Biochemist: How does the starting design sit on its target, a TfoX N-terminal domain-containing protein from unclassified Desulfobacterales?

The target is: MKSEAVFEGLKDLAQKLGITVSEQNFRRLGVRAKSGFCIVKGKSMFLVDKQSAISEKIEILSSYLATLPTDHIYIIPAIRQRLQLAQKGGKGPESILQLEDSK

The 74-residue minibinder is: PDELIQQIEEAAEQFAEAQQQGDEQQQQQALEKIGEILEKMSKSEVYRAINLLKRKGFKNPIVYRYLYAALVLQ

Structure prediction before any mutation:
């Protein structure tokens, strides 16, 4: 599956979970901002540095989404495999990080 | 006009301190406070808060993420 399609699939999954993925040019303001999740004005968002390589965008978004419960959502096999890879290659082993289940 | 900016600076410092102490609950409380303050801020006030924190050498990428998100939602 092409990287562009993987990233679009991850964004679609995030939207189904109520999370808006927004790609922004972090260099516009001259500060060091880090891509990631936040809640602002009551909205759940995941900000992504637009200038990041596509592989980096996939890694950070899939690593975050892999920590969320998804048993109520259909996830196509290719995206599910990416979430599983993110769990193995990153932080957040699947079993003990139910700490984020409190929302 | 600068009261909200002072409040955001204080909450940002509270978050950074909680991070340093490894206190996850205080981190969440500070982020929630940042979000509440940002809800009341105009776009120009958010820009001014970013510039104030920059001048003070504040270097917390998570706080800047929240400030940036507030600009996107405007």

Structural biologist: Mainly through its fourth helix. Binder P61 and R65 hydrogen-bond to the target backbone between K34 and F37, while binder Y68, A69, V72 and L73 cover a largely nonpolar surface including target F26, L29, V40, M45 and L47. All structures and binding outcomes here are computed, not measured.

Biochemist: What does P to E at binder position 61 do?

Structural biologist: The proline rests against target A33 and K34. With glutamate, predicted affinity is essentially unchanged, so the starting design remains the baseline. E61 keeps the backbone hydrogen bond to target K34 and adds a salt bridge to R32, perhaps too exposed to water to matter.

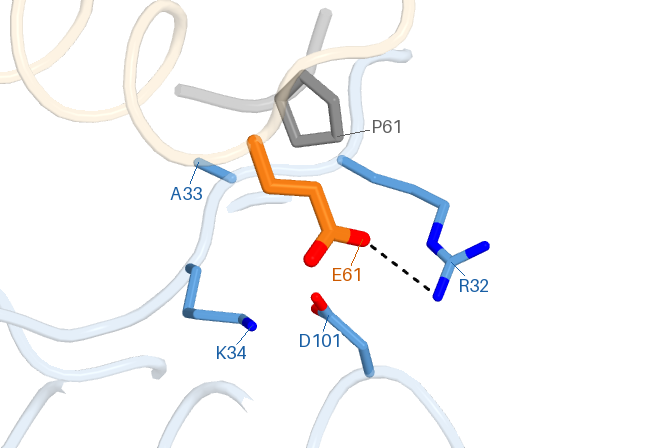
P to E at position 61 near target R32, A33 and K34, with the old side chain gray, the new one orange and target residues blue. Here and below, any dashes link polar atoms that lie close in one sampled model; the description keeps to bonds found in a majority of the models.

Biochemist: And L to E at 38 with A to L at 69?

Structural biologist: L38 grazes target V40 and K41; A69 nestles against target V40 and L47. This mutant is expected to be a far weaker binder. No reliable pose emerges, so crowding by leucine or an unwelcome charge at 38 are only guesses.

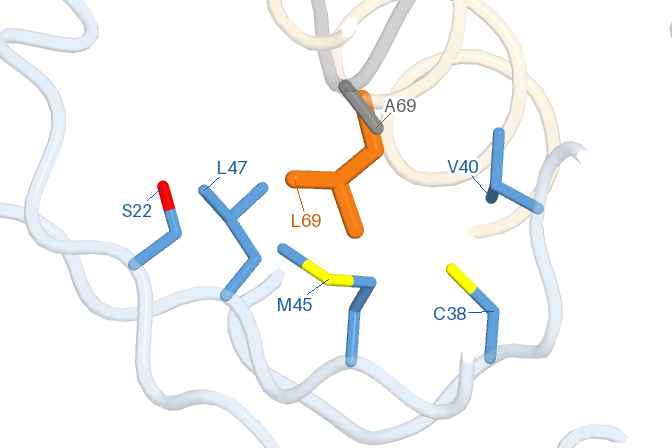
A to L at position 69, with target V40, M45 and L47.

Biochemist: What about Y to I at 68?

Structural biologist: The tyrosine lies on target Q24, F26 and L29 and hydrogen-bonds to the N25 backbone. Predicted affinity rises, making this the baseline. Isoleucine gives up that bond but keeps the packing and adds target L47, suggesting that a compact, branched hydrocarbon fits this patch better.

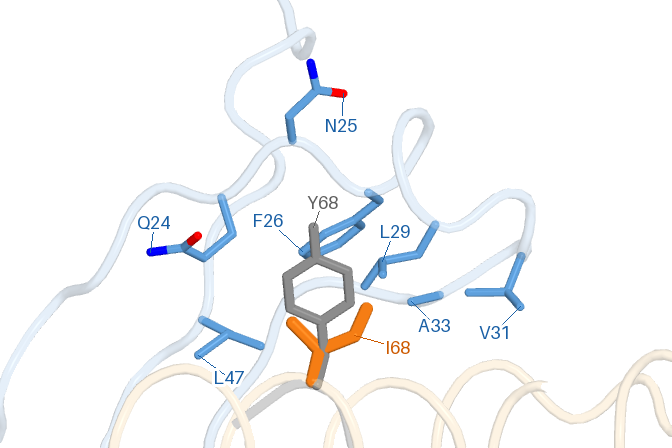
Y to I at position 68, with target Q24, F26, L29 and L47.

Biochemist: R to E at 65?

Structural biologist: The arginine hydrogen-bonds to the backbone of target K34, S35 and F37 while lying across G36, C38 and L47. The modelled interaction gets much weaker. Glutamate retains much of the packing but none of those bonds, probably because a carboxylate cannot donate hydrogen bonds to backbone carbonyls.

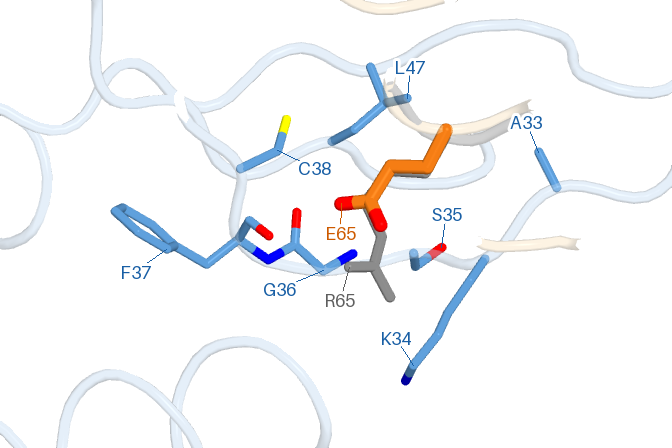
R to E at position 65, with target K34, S35 and F37.

Biochemist: How about E to W at 39 with Y to L at 64?

Structural biologist: E39 touches target K41, and Y64 covers target V31 and A33. Predicted affinity falls sharply. Both replacements keep those partners, although binder L38 loses target V40 and binder L73 loses target K43. The contacts don't readily explain so large a drop, or say which substitution causes it.

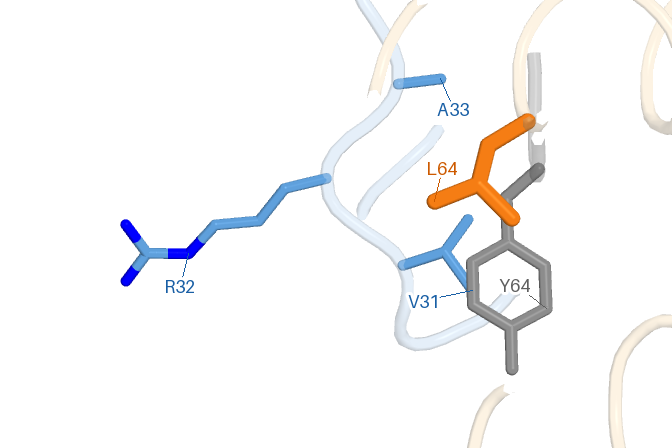
Y to L at position 64, with target V31, R32 and A33.

Biochemist: E to I at 24 with E to A at 39?

Structural biologist: E24 has no consistent partner, while E39 leans on target K41. The mutant is expected to be a stronger binder and becomes the baseline. I24 brushes target I96 and L99, and A39 still meets K41. A nonpolar side chain at 24 may suit those greasy neighbours, but the two effects can't be separated.

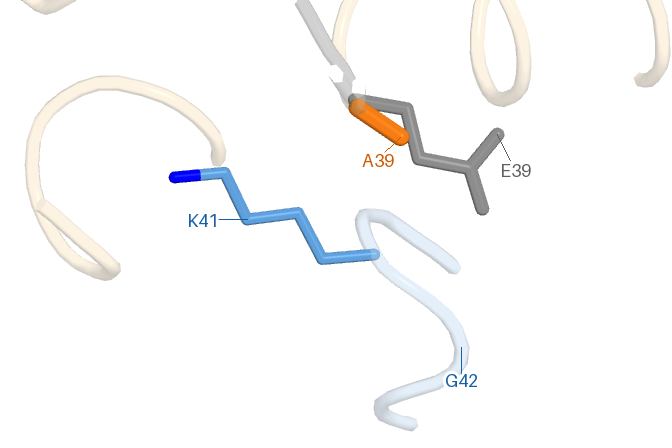
E to A at position 39, with target K41 and G42.

Biochemist: What happens with Y to D at 64?

Structural biologist: In this baseline the ring spans target V31, R32 and A33. The modelled interaction gets weaker. Aspartate still touches V31 and A33 and gains a hydrogen bond to the R32 backbone, while binder K54 loses target V31. The new bond probably doesn't repay placing a charge against nonpolar residues.

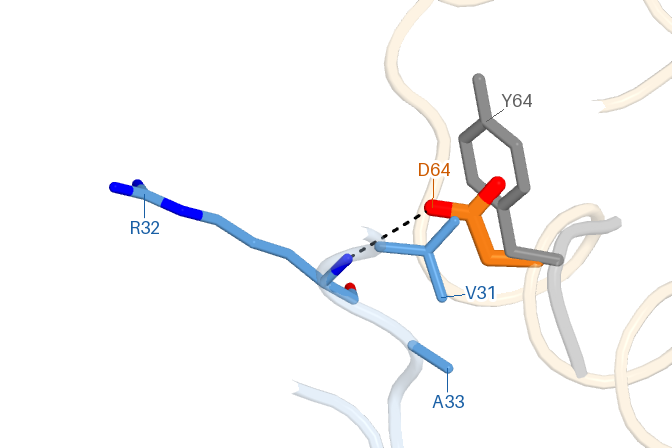
Y to D at position 64, with target V31, R32 and A33.

Biochemist: P to Y at 61?

Structural biologist: Proline contacts target A33 and K34, bonding to the latter backbone to backbone. Predicted affinity falls. Tyrosine also reaches target R32, but the hydrogen bond disappears, perhaps because the bulky ring pushes the two backbones apart.

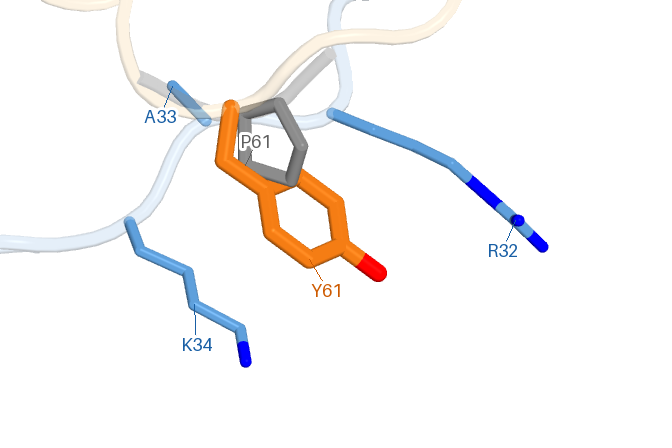
P to Y at position 61, with target R32, A33 and K34.

Biochemist: And V to I at 46 with P to G at 61?

Structural biologist: V46 makes no lasting target contact; P61 again sits against target A33 and K34. The modelled interaction gets stronger, and both substitutions join the baseline. I46 stays off the interface, and glycine keeps only the backbone bond to K34. Lacking a side chain may let it settle closer, though I46 could instead help within the binder's fold.

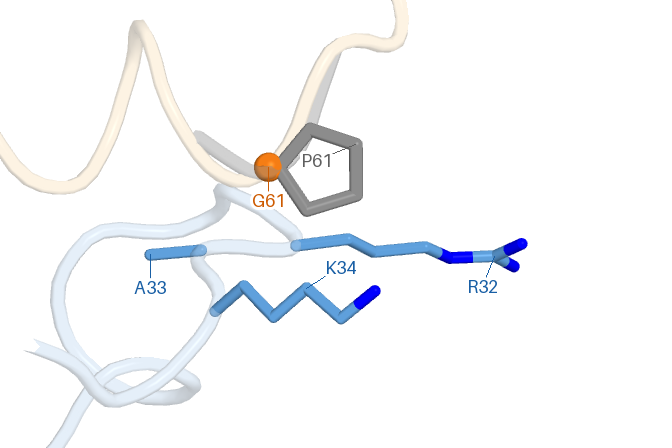
P to G at position 61, with target R32, A33 and K34.

Biochemist: R to Y at 65 with I to H at 68?

Structural biologist: R65 now supplements its backbone bonds with a salt bridge to target E94, and I68 contacts target Q24, F26, L29, V31 and L47. Predicted affinity falls steeply. The pose is too uncertain to read, but plausibly both the polar anchor and the hydrophobic packing suffer.

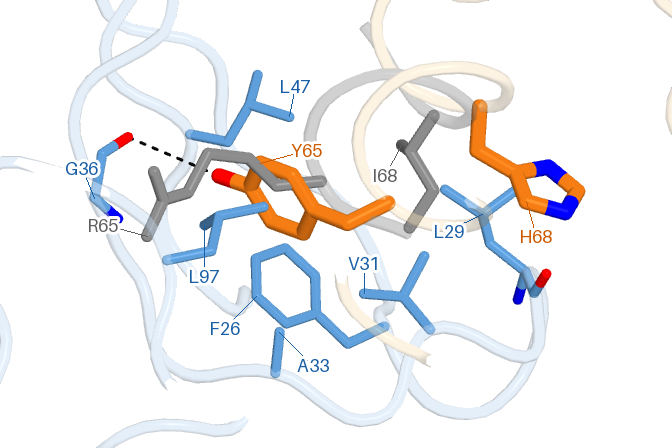
R to Y at position 65 and I to H at position 68, with target F26, L29, G36 and L47.

Biochemist: Q to E at 19?

Structural biologist: Q19, in the first helix, has no regular target partner. The modelled interaction stays about the same, so the baseline stands. Glutamate finds no partner either, which likely explains it.

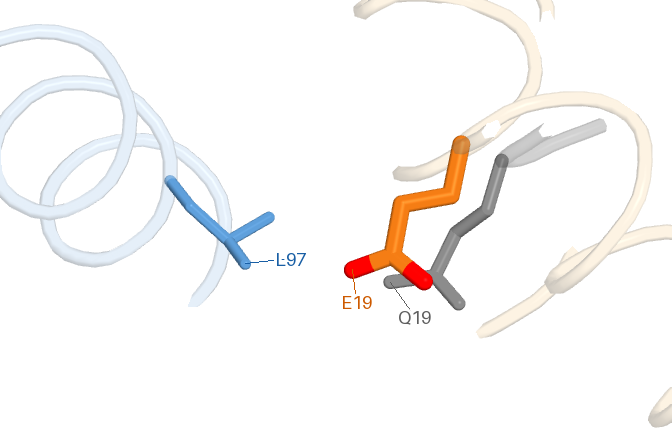
Q to E at position 19, with target L97.

Biochemist: What about R to K at 65 with L to F at 73?

Structural biologist: R65 holds the target backbone and E94, while L73 lies among target V40, K41, K43 and M45. This is expected to be a much weaker binder. Lysine keeps the backbone bond only to F37 and loses the salt bridge; phenylalanine lets go of V40 and K41. A lone amine probably can't replace arginine's broad array of donors, though the ring at 73 may share the blame.

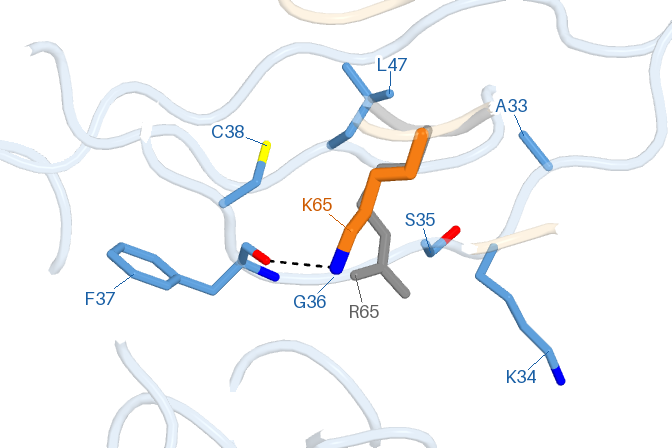
R to K at position 65, with target K34, S35 and F37.

Biochemist: Q to K at 26?

Structural biologist: Q26, in the second helix, doesn't engage the target. Predicted affinity barely moves, and glutamine stays. The lysine presumably lies too far away for its charge to count.

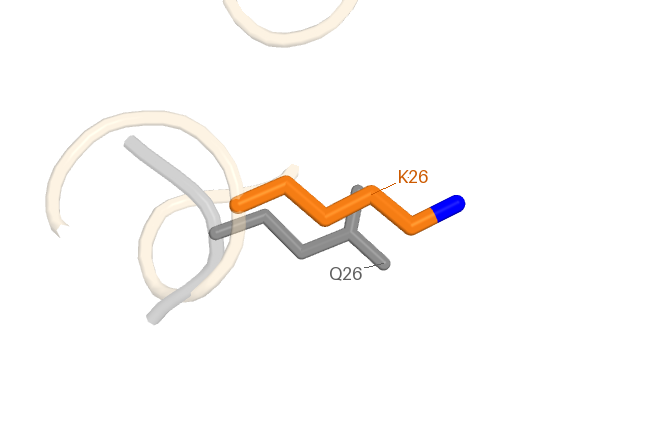
Q to K at position 26, with no target residue near enough to draw.

Biochemist: R to H at 65 with V to Y at 72?

Structural biologist: R65 has its network around target K34 to F37, and V72 touches target Q24 and M45. The modelled interaction gets far weaker. There is no trustworthy pose; histidine may be too short for that network, tyrosine too large for its site, or both.

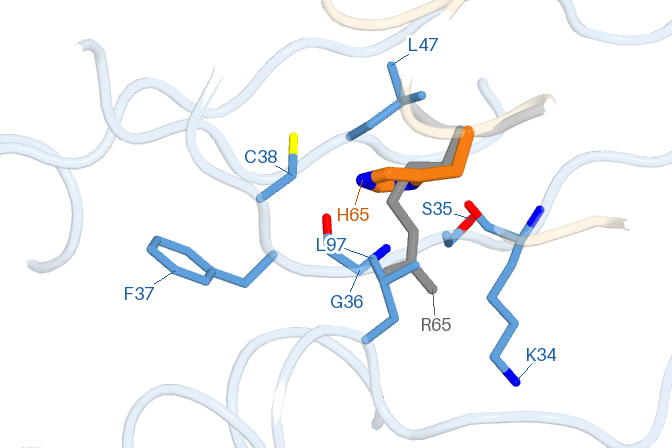
R to H at position 65, with target K34, S35 and F37.

Biochemist: And Q to L at 27 with L to I at 73?

Structural biologist: Q27 skims target L99, and L73 meets target V40, K41, K43 and M45. Predicted affinity holds roughly level, so neither is kept. I73 preserves those contacts, as suits a similar side chain. L27 settles on target I96 and L97, and binder Q19 gains backbone bonds nearby. That stretch near the target's end may be too mobile to reward them.

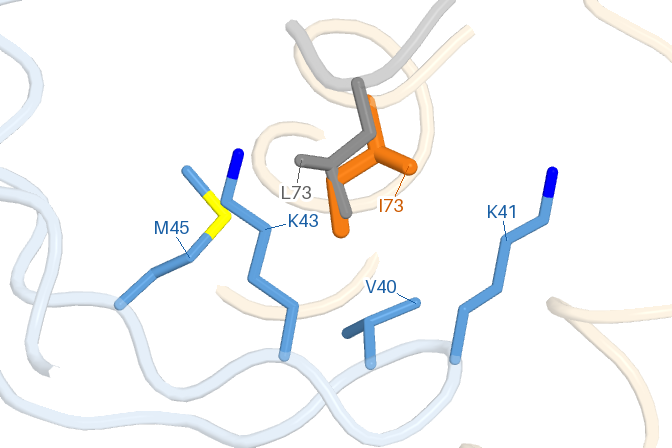
L to I at position 73, with target V40, K41, K43 and M45.

Biochemist: E to L at 45?

Structural biologist: E45, in the third helix, is off the interface. The mutant is expected to bind about as well as the baseline, which stays. Leucine is likewise out of contact, so probably has no target surface to bury.

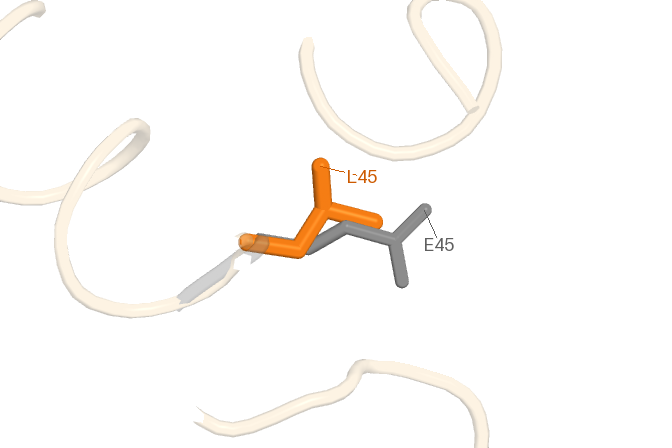
E to L at position 45, with no target residue near enough to draw.

Biochemist: D to E at 2?

Structural biologist: D2 has no stable contact with the target. The modelled interaction is much the same, and aspartate remains. Glutamate carries the same charge and gains no partner, so presumably little changes.

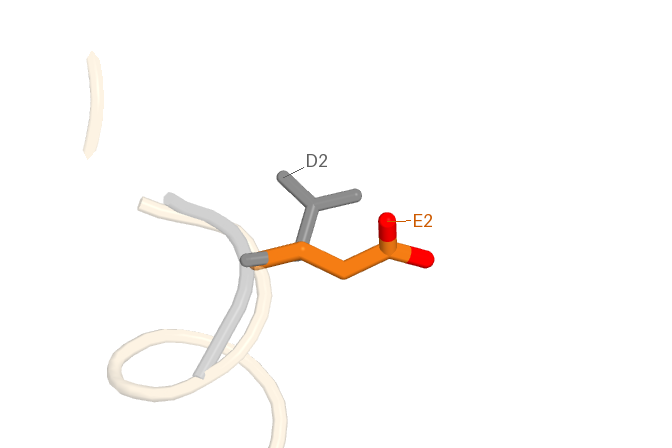
D to E at position 2, with no target residue near enough to draw.

Biochemist: How about Q to N at 28 with E to H at 32?

Structural biologist: Q28 lightly touches target L99, and E32 has no persistent partner. Predicted affinity hardly shifts, leaving the baseline alone. N28 grazes target L97 through E100 while H32 stays clear; such glancing contacts probably add little.

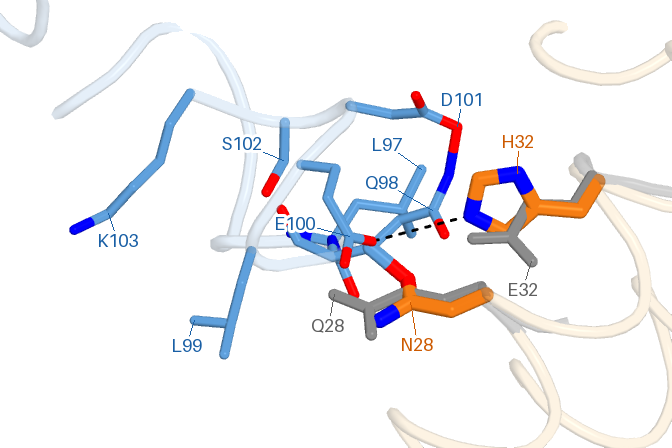
Q to N at position 28 and E to H at position 32, with target L97 through K103.

Biochemist: R to Q at 65?

Structural biologist: Arginine bonds to the backbone of target K34, S35 and F37 and pairs with E94. Predicted affinity falls a long way. Glutamine keeps most of the packing but, of those polar links, only the bond to K34. Shorter and neutral, it apparently cannot span the site.

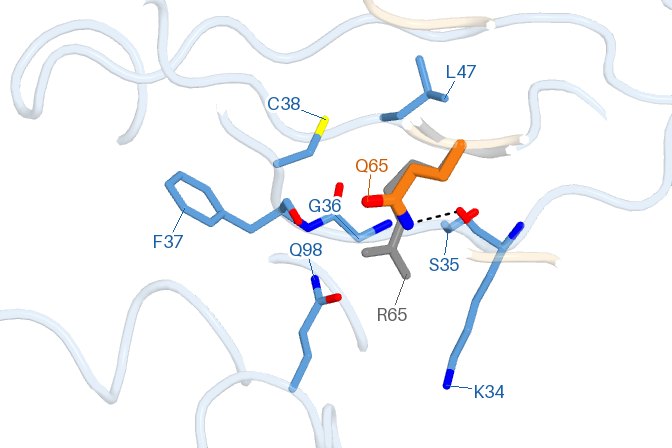
R to Q at position 65, with target K34, S35 and F37.

Biochemist: Which design comes out best overall?

Structural biologist: The one carrying E to I at 24, E to A at 39, V to I at 46, P to G at 61 and Y to I at 68. It is expected to be a far stronger binder than the start, and its interface is confidently predicted.

Its sequence is: PDELIQQIEEAAEQFAEAQQQGDIQQQQQALEKIGEILAKMSKSEIYRAINLLKRKGFKNGIVYRYLIAALVLQ

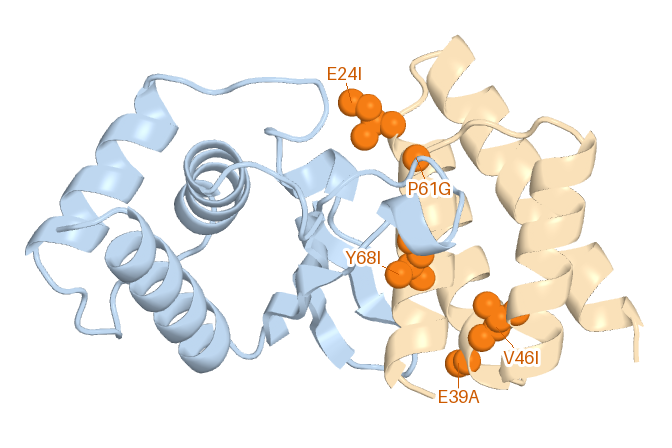
The final complex, with the target pale blue, the binder pale orange and side chains that differ from the start as orange spheres.

Biochemist: So what does this target want from a binder?

Structural biologist: The predictions favor arginine at binder position 65, bonding to the backbone of target K34, S35 and F37 and pairing with E94. Every mutant replacing it fares far worse, including glutamate and glutamine alone. They also favor isoleucine at 68 against target F26, L29, V31 and L47, the only gain traced to a single substitution.

Around that core, they favor a residue at 61 that preserves the backbone bond to target K34, tyrosine at 64, small nonpolar side chains at 69 and 72, and leucine or isoleucine at 73. The evidence for 69, 72 and 73 comes from paired substitutions, as does that for binder I24, A39, I46 and G61. Avoid negative charge at 64 or 65, tyrosine at 61 and probably extra bulk at 69, 72 or 73, and don't assume that an added contact at the rim will raise predicted affinity.